User: A tyrosine near the end of a helix offers both a ring and a hydroxyl at this site on a TolC family protein from Burkholderia gladioli.

The target sequence is: MSGDLSIADILRNPIGTIAGSLALPFIQFNTADLTIRSSKATYDLAVVNFRKSLYQALADAETAIASYCESAIEVSARQRSLTAARTAETLAEVRYRAGSTSLTDWLSLQQSRQTTELQLQQAILNQYVNMLTLYVAIGGDPQGQDVAAES

The starting minibinder is: GHRLKKAAKKYIKEIEENFDSMTAEELYAIVKELYKLAIEESSEDDSEDEELIKRALRILVMILEILMEFGLQLNKKVKITVLELVKFIVNN

Structure prediction before any mutation:
Amino acid sequence: MSGDLSIADILRNPIGTIAGSLALPFIQFNTADLTIRSSKATYDLAVVNFRKSLYQALADAETAIASYCESAIEVSARQRSLTAARTAETLAEVRYRAGSTSLTDWLSLQQSRQTTELQLQQAILNQYVNMLTLYVAIGGDPQGQDVAAES
Amino acid sequence: GHRLKKAAKKYIKEIEENFDSMTAEELYAIVKELYKLAIEESSEDDSEDEELIKRALRILVMILEILMEFGLQLNKKVKITVLELVKFIVNN
Repeated sequence: MSGDLSIADILRNPIGTIAGSLALPFIQFNTADLTIRSSKATYDLAVVNFRKSLYQALADAETAIASYCESAIEVSARQRSLTAARTAETLAEVRYRAGSTSLTDWLSLQQSRQTTELQLQQAILNQYVNMLTLYVAIGGDPQGQDVAAES
Repeated sequence: GHRLKKAAKKYIKEIEENFDSMTAEELYAIVKELYKLAIEESSEDDSEDEELIKRALRILVMILEILMEFGLQLNKKVKITVLELVKFIVNN
């Protein structure tokens, strides 16, 4: 640059040359500081969002597990009720044929057994539905958001 | 813990190499071992992340037990969930 610089050029723009030389370090510091803040802030936000999503996914799974456990207890209770209803119906049939009880008593227990069978079938279906809900809750999203997953 | 992270590191490779073929029983064995180690290395000074890891491992143990009980097929999302949790354990 030395060969092209004239006295007229020096006199015309000395402040511009000095100001340009002084401004560059401040621009460089401000740019670097902004980049570091953006990178740290972006990372910190990602961590917070990850934890929030994980908490929600865990809570949903825990709720689904509780519903499944309750439905399993209901199925077991309905199975015991059906066993008792079948025994009562069989005993009433034997007593009717022996002349010890009425047809109405036997048919009433037959109806009770049929109702208990339906209640057990409904409980089993509910347990299956709760299991599928649990399966969806676990496989939904480890990040707590629906992400476009590969099909 | 150190034992938990060491086991987790080993299992990342095993899950990735066998991703398509891995059965519910195989994944259950992995998750159950990791849960056992997490409990054995647990202390009252555990961080929030350590508590989340134990909670997630317990939930996954229960889910896999249910899948095996009903003979349900292990799906890709359950495998991904376990893999990402195991990676989280190694890195934290």

How do they meet?

Expert: That tyrosine, target Tyr135, hydrogen-bonds to the loop between the binder's third and fourth helices. The third helix lies along target Leu54, Tyr55, Leu58, Ile65 and Tyr68, while the fourth reaches target Phe50 and Ile138. All structures and binding effects here are computed, not measured.

User: What does p.Leu67Asn do to the binder?

Expert: Predicted binding is unchanged. Leu67, in the third helix, rests against target Tyr135, whereas the polar asparagine finds no steady partner. The contacts do not explain why that loss is tolerated. The start remains the working design.

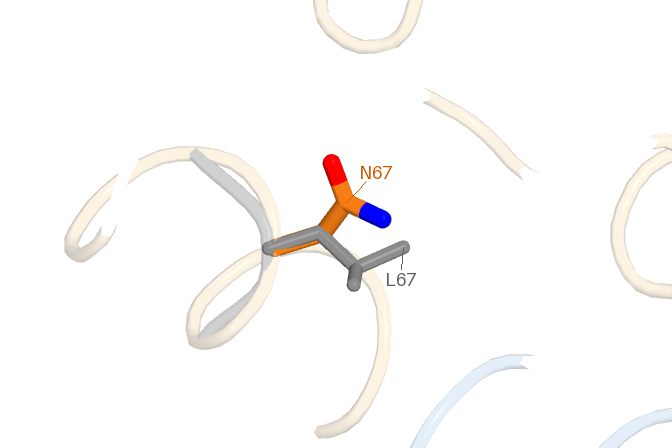
The p.Leu67Asn site, with the old side chain gray and the new one orange; target residues, blue in close-ups, are too distant to appear here. Throughout, dashed lines are the polar contacts of just the one model drawn; the text goes by what most predictions agree on, which may be fewer bonds.

User: And p.Asp49Tyr?

Expert: The modelled interaction is about as strong as before. This third-helix position trades a salt bridge with target Arg51 for packing against target Phe50, and the two may roughly balance. Asp49 stays.

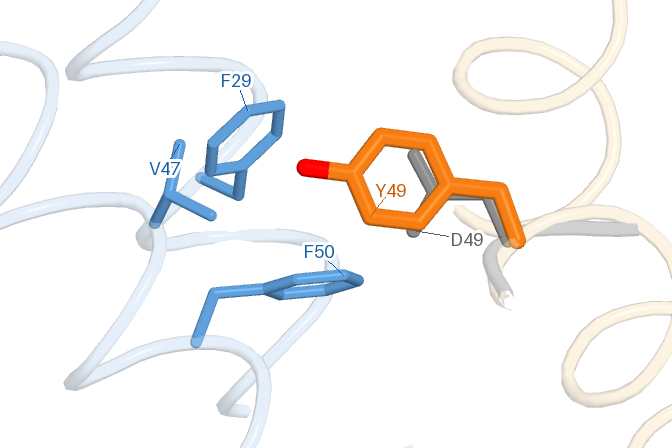
The p.Asp49Tyr edit with target Phe29, Val47 and Phe50.

User: How does p.Ile59Tyr fare?

Expert: This variant is a poorer predicted binder and is set aside. Ile59, midway along the third helix, nestles among target Leu58, Ala61, Glu62 and Ile65. With tyrosine, the binder cannot be placed reliably, so crowding by the large ring is only an inference.

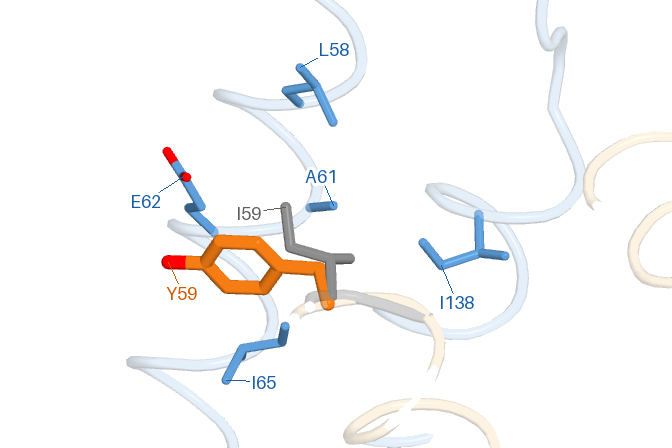
The p.Ile59Tyr variant laid onto the earlier pose, with target Leu58, Ala61, Glu62 and Ile65.

User: What about p.Asn75Leu in the loop?

Expert: Predicted binding holds level, and the edit is not kept. Asn75 both touches and hydrogen-bonds to target Tyr135. Leucine's side chain cannot form that bond and meets target Gly16 instead, which may compensate.

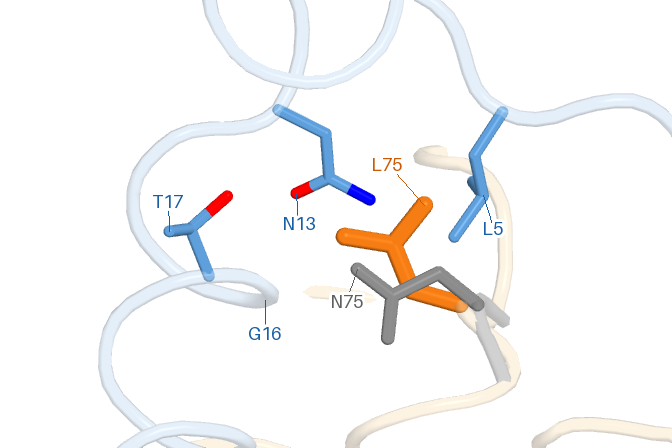
The p.Asn75Leu edit with target Leu5, Asn13, Gly16 and Thr17.

User: What follows from p.Val61Ile?

Expert: Predicted binding is unchanged. Neither side chain at this third-helix position makes steady contact with the target, so the extra carbon probably has nothing to engage. Val61 stays.

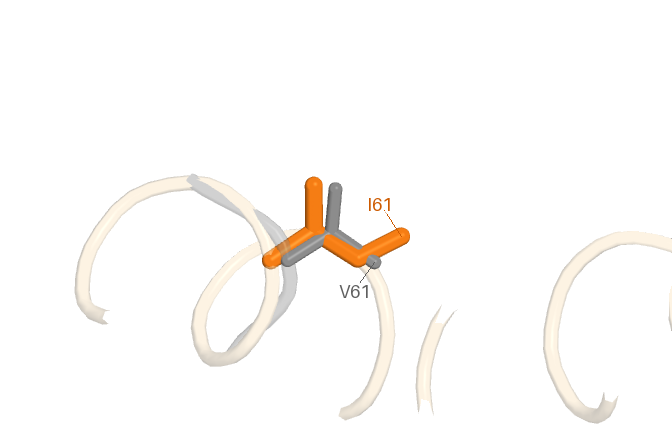
The p.Val61Ile edit, with no target residue near enough to draw.

User: And p.Phe70Asn?

Expert: The modelled interaction gets stronger. Phe70, at the end of the third helix, lies against target Tyr68 and Met131. Asparagine keeps the methionine contact and hydrogen-bonds to the tyrosine, suggesting that a small polar partner suits it better than another ring. This variant becomes the working design.

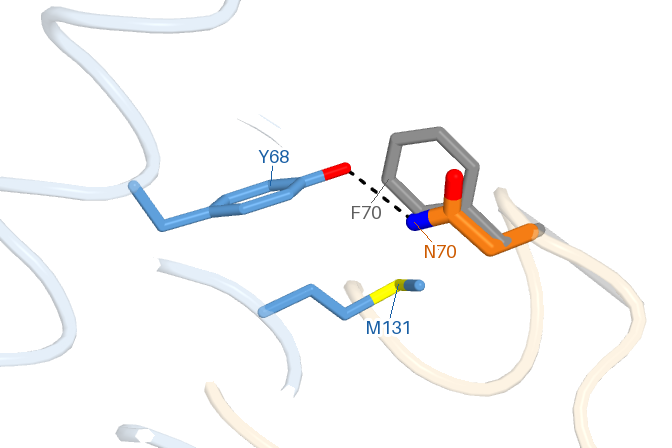
The p.Phe70Asn edit with target Tyr68 and Met131.

User: How does p.Ile59Val compare with that?

Expert: Predicted binding is improved, and the edit is carried forward. In the working design, Ile59 touches target Leu58 and Glu62, and valine does the same, while binder Glu48 loses contacts with target Arg51 and Tyr55. These contacts do not explain the gain, though limited room at position 59 would fit both this result and the tyrosine one.

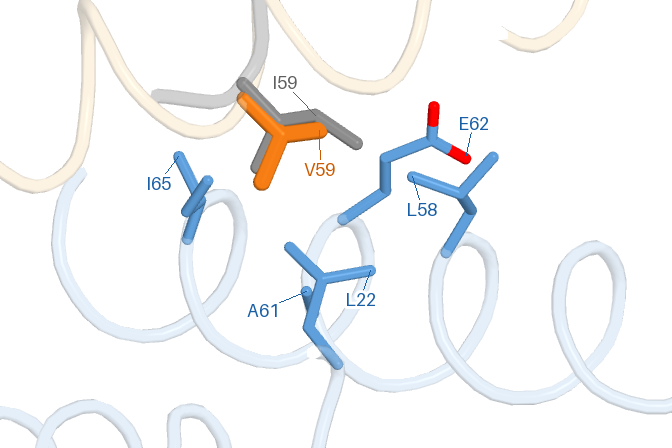
The p.Ile59Val edit with target Leu58, Ala61, Glu62 and Ile65.

User: What about p.Ile63Val?

Expert: Predicted binding is much the same, so Ile63 stays. Valine keeps this third-helix position's contacts with target Ile65 and Ile138 and adds target Leu134. Binder Glu48 and Leu52 pick up target Tyr55, but binder Val59 loses target Leu58, a rearrangement without net benefit.

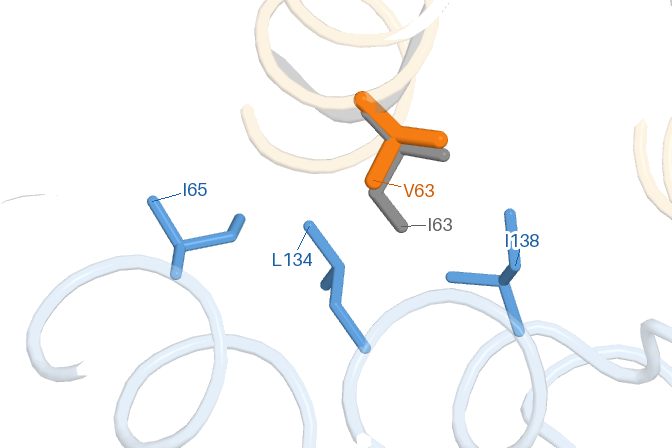
The p.Ile63Val edit with target Ile65, Leu134 and Ile138.

User: And p.Leu85Val, in the fourth helix?

Expert: The modelled interaction is neither stronger nor weaker. Both hydrophobic side chains touch target Phe26. The third helix gains contacts with target Phe26, Tyr55 and Ile65, while binder Val59 slips off target Leu58. Leu85 stays.

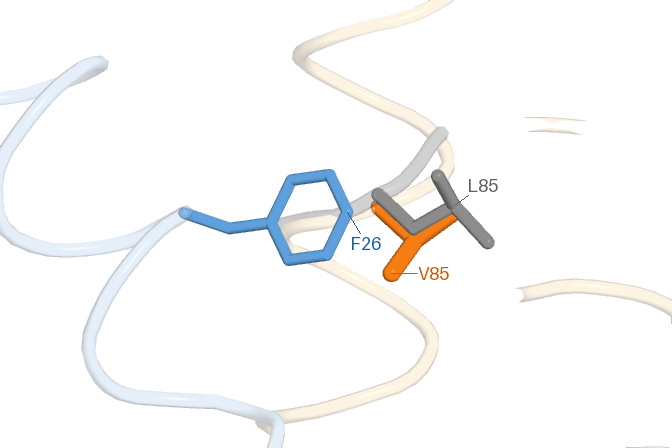
The p.Leu85Val edit with target Phe26.

User: What does p.Asn75Pro do?

Expert: This variant is a better predicted binder and becomes the working design. Asparagine's hydrogen bond to target Tyr135 gives way to proline packing against target Tyr135, Ile138, Gly139 and Gly140, and binder Leu52 regains target Tyr55. Since leucine brings no gain here in the starting design, proline's compact, loop-stiffening ring may matter more than hydrophobicity alone.

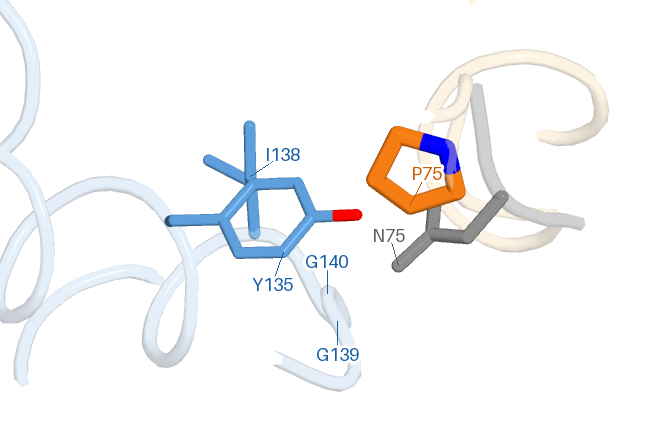
The p.Asn75Pro edit with target Tyr135, Ile138, Gly139 and Gly140.

User: How about p.Glu48Trp?

Expert: Predicted binding is unchanged. Glu48, early in the third helix, only grazes target Tyr55, whereas tryptophan lies against target Val47, Phe50 and Arg51. Losses may offset this: binder Asp49 gives up its salt bridge to target Arg51, and binder Leu52 leaves target Tyr55. The edit is dropped.

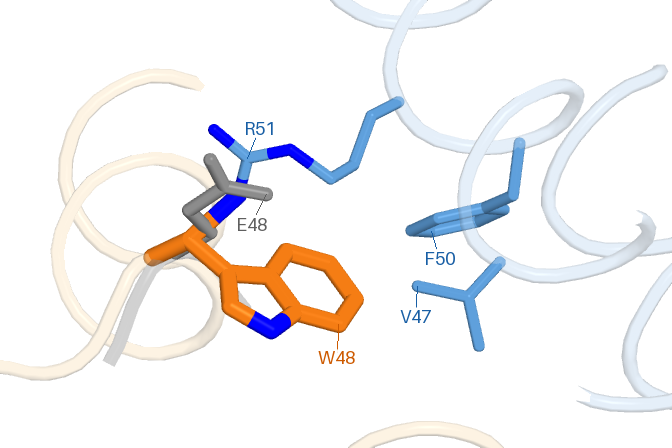
The p.Glu48Trp edit with target Val47, Phe50 and Arg51.

User: And p.Glu48Gln?

Expert: Predicted binding stays level. Glutamine removes the charge and swaps a glancing contact with target Tyr55 for one with target Arg51, so the charge seems to matter little. Glu48 stays.

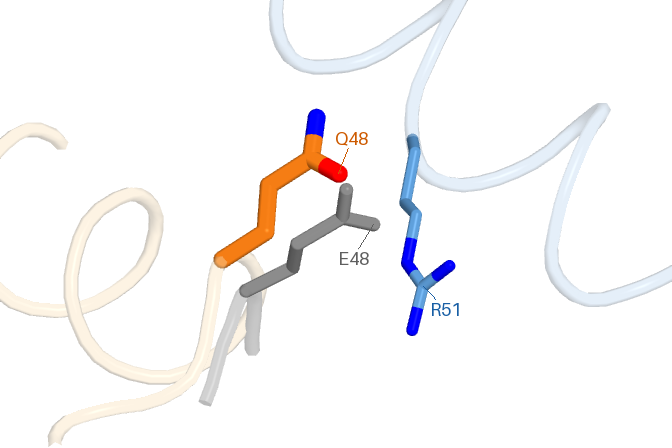
The p.Glu48Gln edit with target Arg51.

User: What happens with p.Thr81Leu?

Expert: The variant is a comparable predicted binder and is not kept. Thr81, in the fourth helix, sits against target Phe29 in the working design. Leucine merely brushes target Phe26 and Leu54, apparently finding no snug place for its larger nonpolar surface.

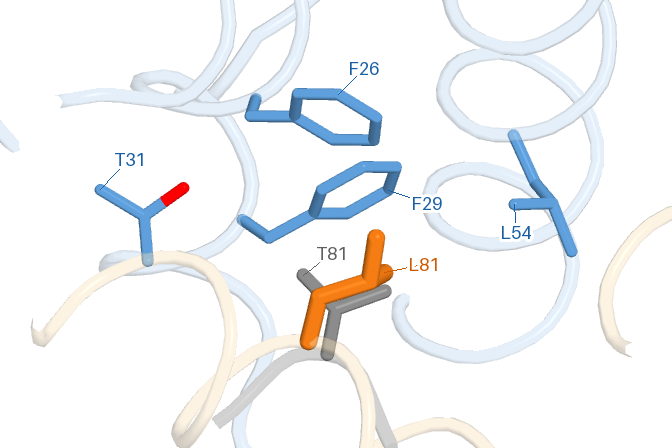
The p.Thr81Leu edit with target Phe26, Phe29, Thr31 and Leu54.

User: And p.Met62Asn?

Expert: The modelled interaction keeps its strength. Methionine and the shorter, polar asparagine both reach target Ile65 from the third helix, so this contact seems undemanding. Met62 stays.

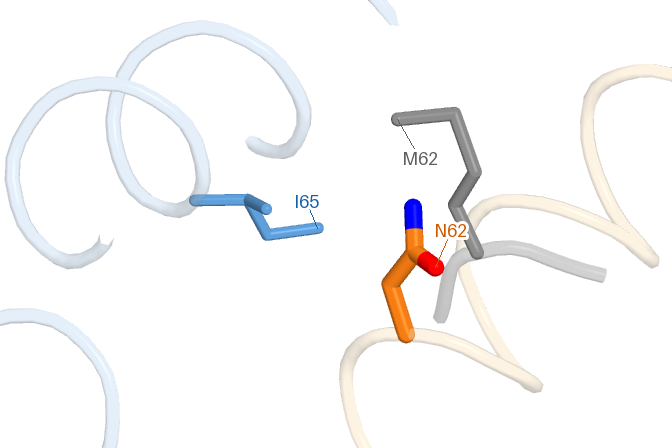
The p.Met62Asn edit with target Ile65.

User: What about p.Gln73Leu?

Expert: Predicted binding is unchanged. This loop residue hydrogen-bonds to target Tyr135 through its backbone, which leucine does too. Gln73 is retained.

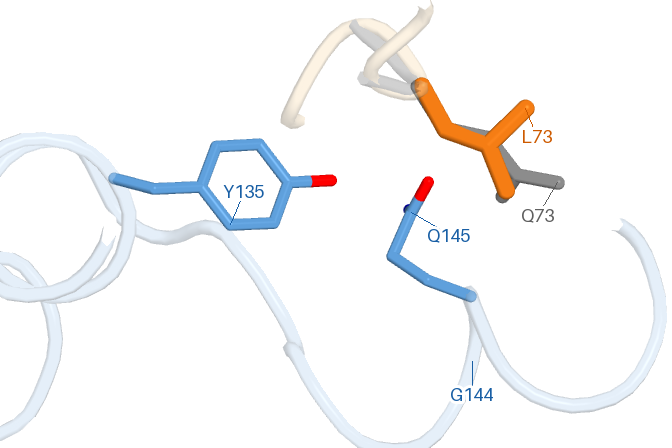
The p.Gln73Leu edit with target Tyr135, Gly144 and Gln145.

User: How does p.Leu85Val fare with binder Pro75 present?

Expert: Predicted binding is again about the same. Leu85 now rests on target Phe50, which the shorter valine scarcely reaches. Binder Lys77 gains target Ile27 while binder Ile63 loses target Ile65, and these shifts may cancel out. Leu85 stays.

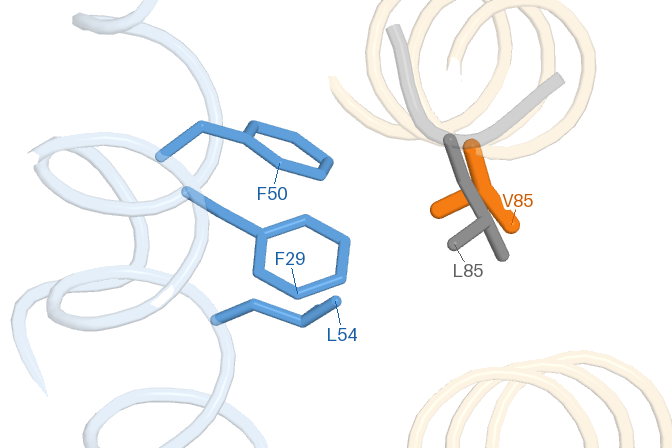
The p.Leu85Val edit with target Phe29, Phe50 and Leu54.

User: And p.Leu52Phe?

Expert: Predicted binding is weaker, so the working design keeps Leu52. This third-helix leucine fits against target Leu54 and Tyr55. Phenylalanine touches both and adds target Phe26 and Leu58, so lost contacts are not the explanation. The rigid ring may simply fit less comfortably.

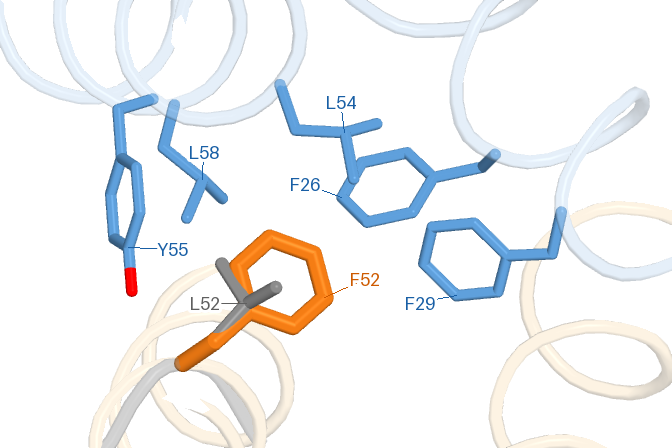
The p.Leu52Phe edit with target Phe26, Leu54, Tyr55 and Leu58.

User: What does p.Gln73Pro do?

Expert: It leaves predicted binding where it is and is not adopted. The backbone hydrogen bond to target Tyr135 persists. Proline has no backbone NH, so the binder's carbonyl presumably accepts that bond.

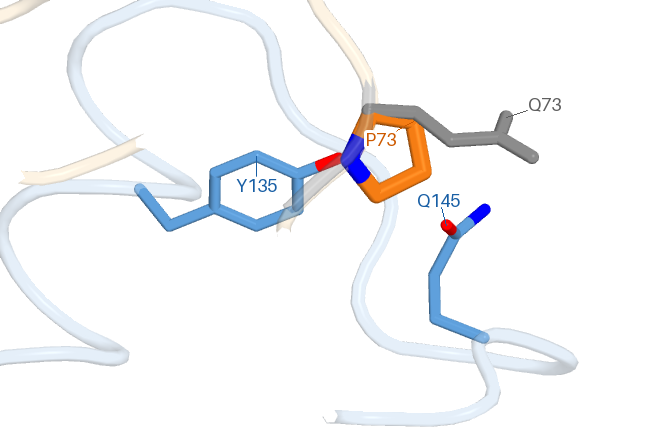
The p.Gln73Pro edit with target Tyr135 and Gln145.

User: Which design ranks highest overall?

Expert: The one combining p.Ile59Val, p.Phe70Asn and p.Asn75Pro. It is a far better predicted binder than the start, and its interface is modelled with confidence.

Its sequence is: GHRLKKAAKKYIKEIEENFDSMTAEELYAIVKELYKLAIEESSEDDSEDEELIKRALRVLVMILEILMENGLQLPKKVKITVLELVKFIVNN

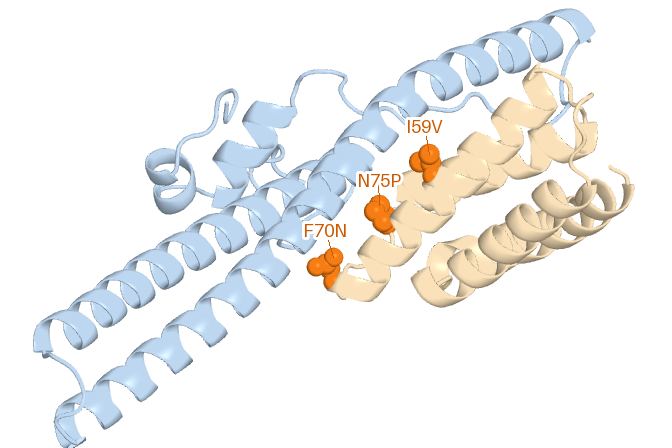
The whole final complex, with the target pale blue, the binder pale orange and side chains that differ from the start as orange spheres.

User: What does this target want from a binder?

Expert: The predictions favor a helix that lays aliphatic side chains, here Leu52, Ala56, Val59, Ile63 and Ile66, along target Leu54, Leu58, Ile65, Leu134 and Ile138. Salt bridges accompany that strip, from binder Asp49 to target Arg51 and from binder Arg55 to target Glu62, while binder Leu85 and Phe88 cover target Phe50. Several of these residues are never varied, so their roles rest on modelled contacts alone.

The clearest predicted preferences in the binder are a small branched side chain at 59, a hydrogen-bonding one at 70 facing target Tyr68, and proline at 75 against target Tyr135 and the end of its helix. Binder position 73 contributes through its backbone, and positions 48, 49, 61, 62, 63, 67, 81 and 85 tolerate the replacements tried without gain. The predictions disfavor the aromatic replacements at 52 and 59, where leucine and valine fare better.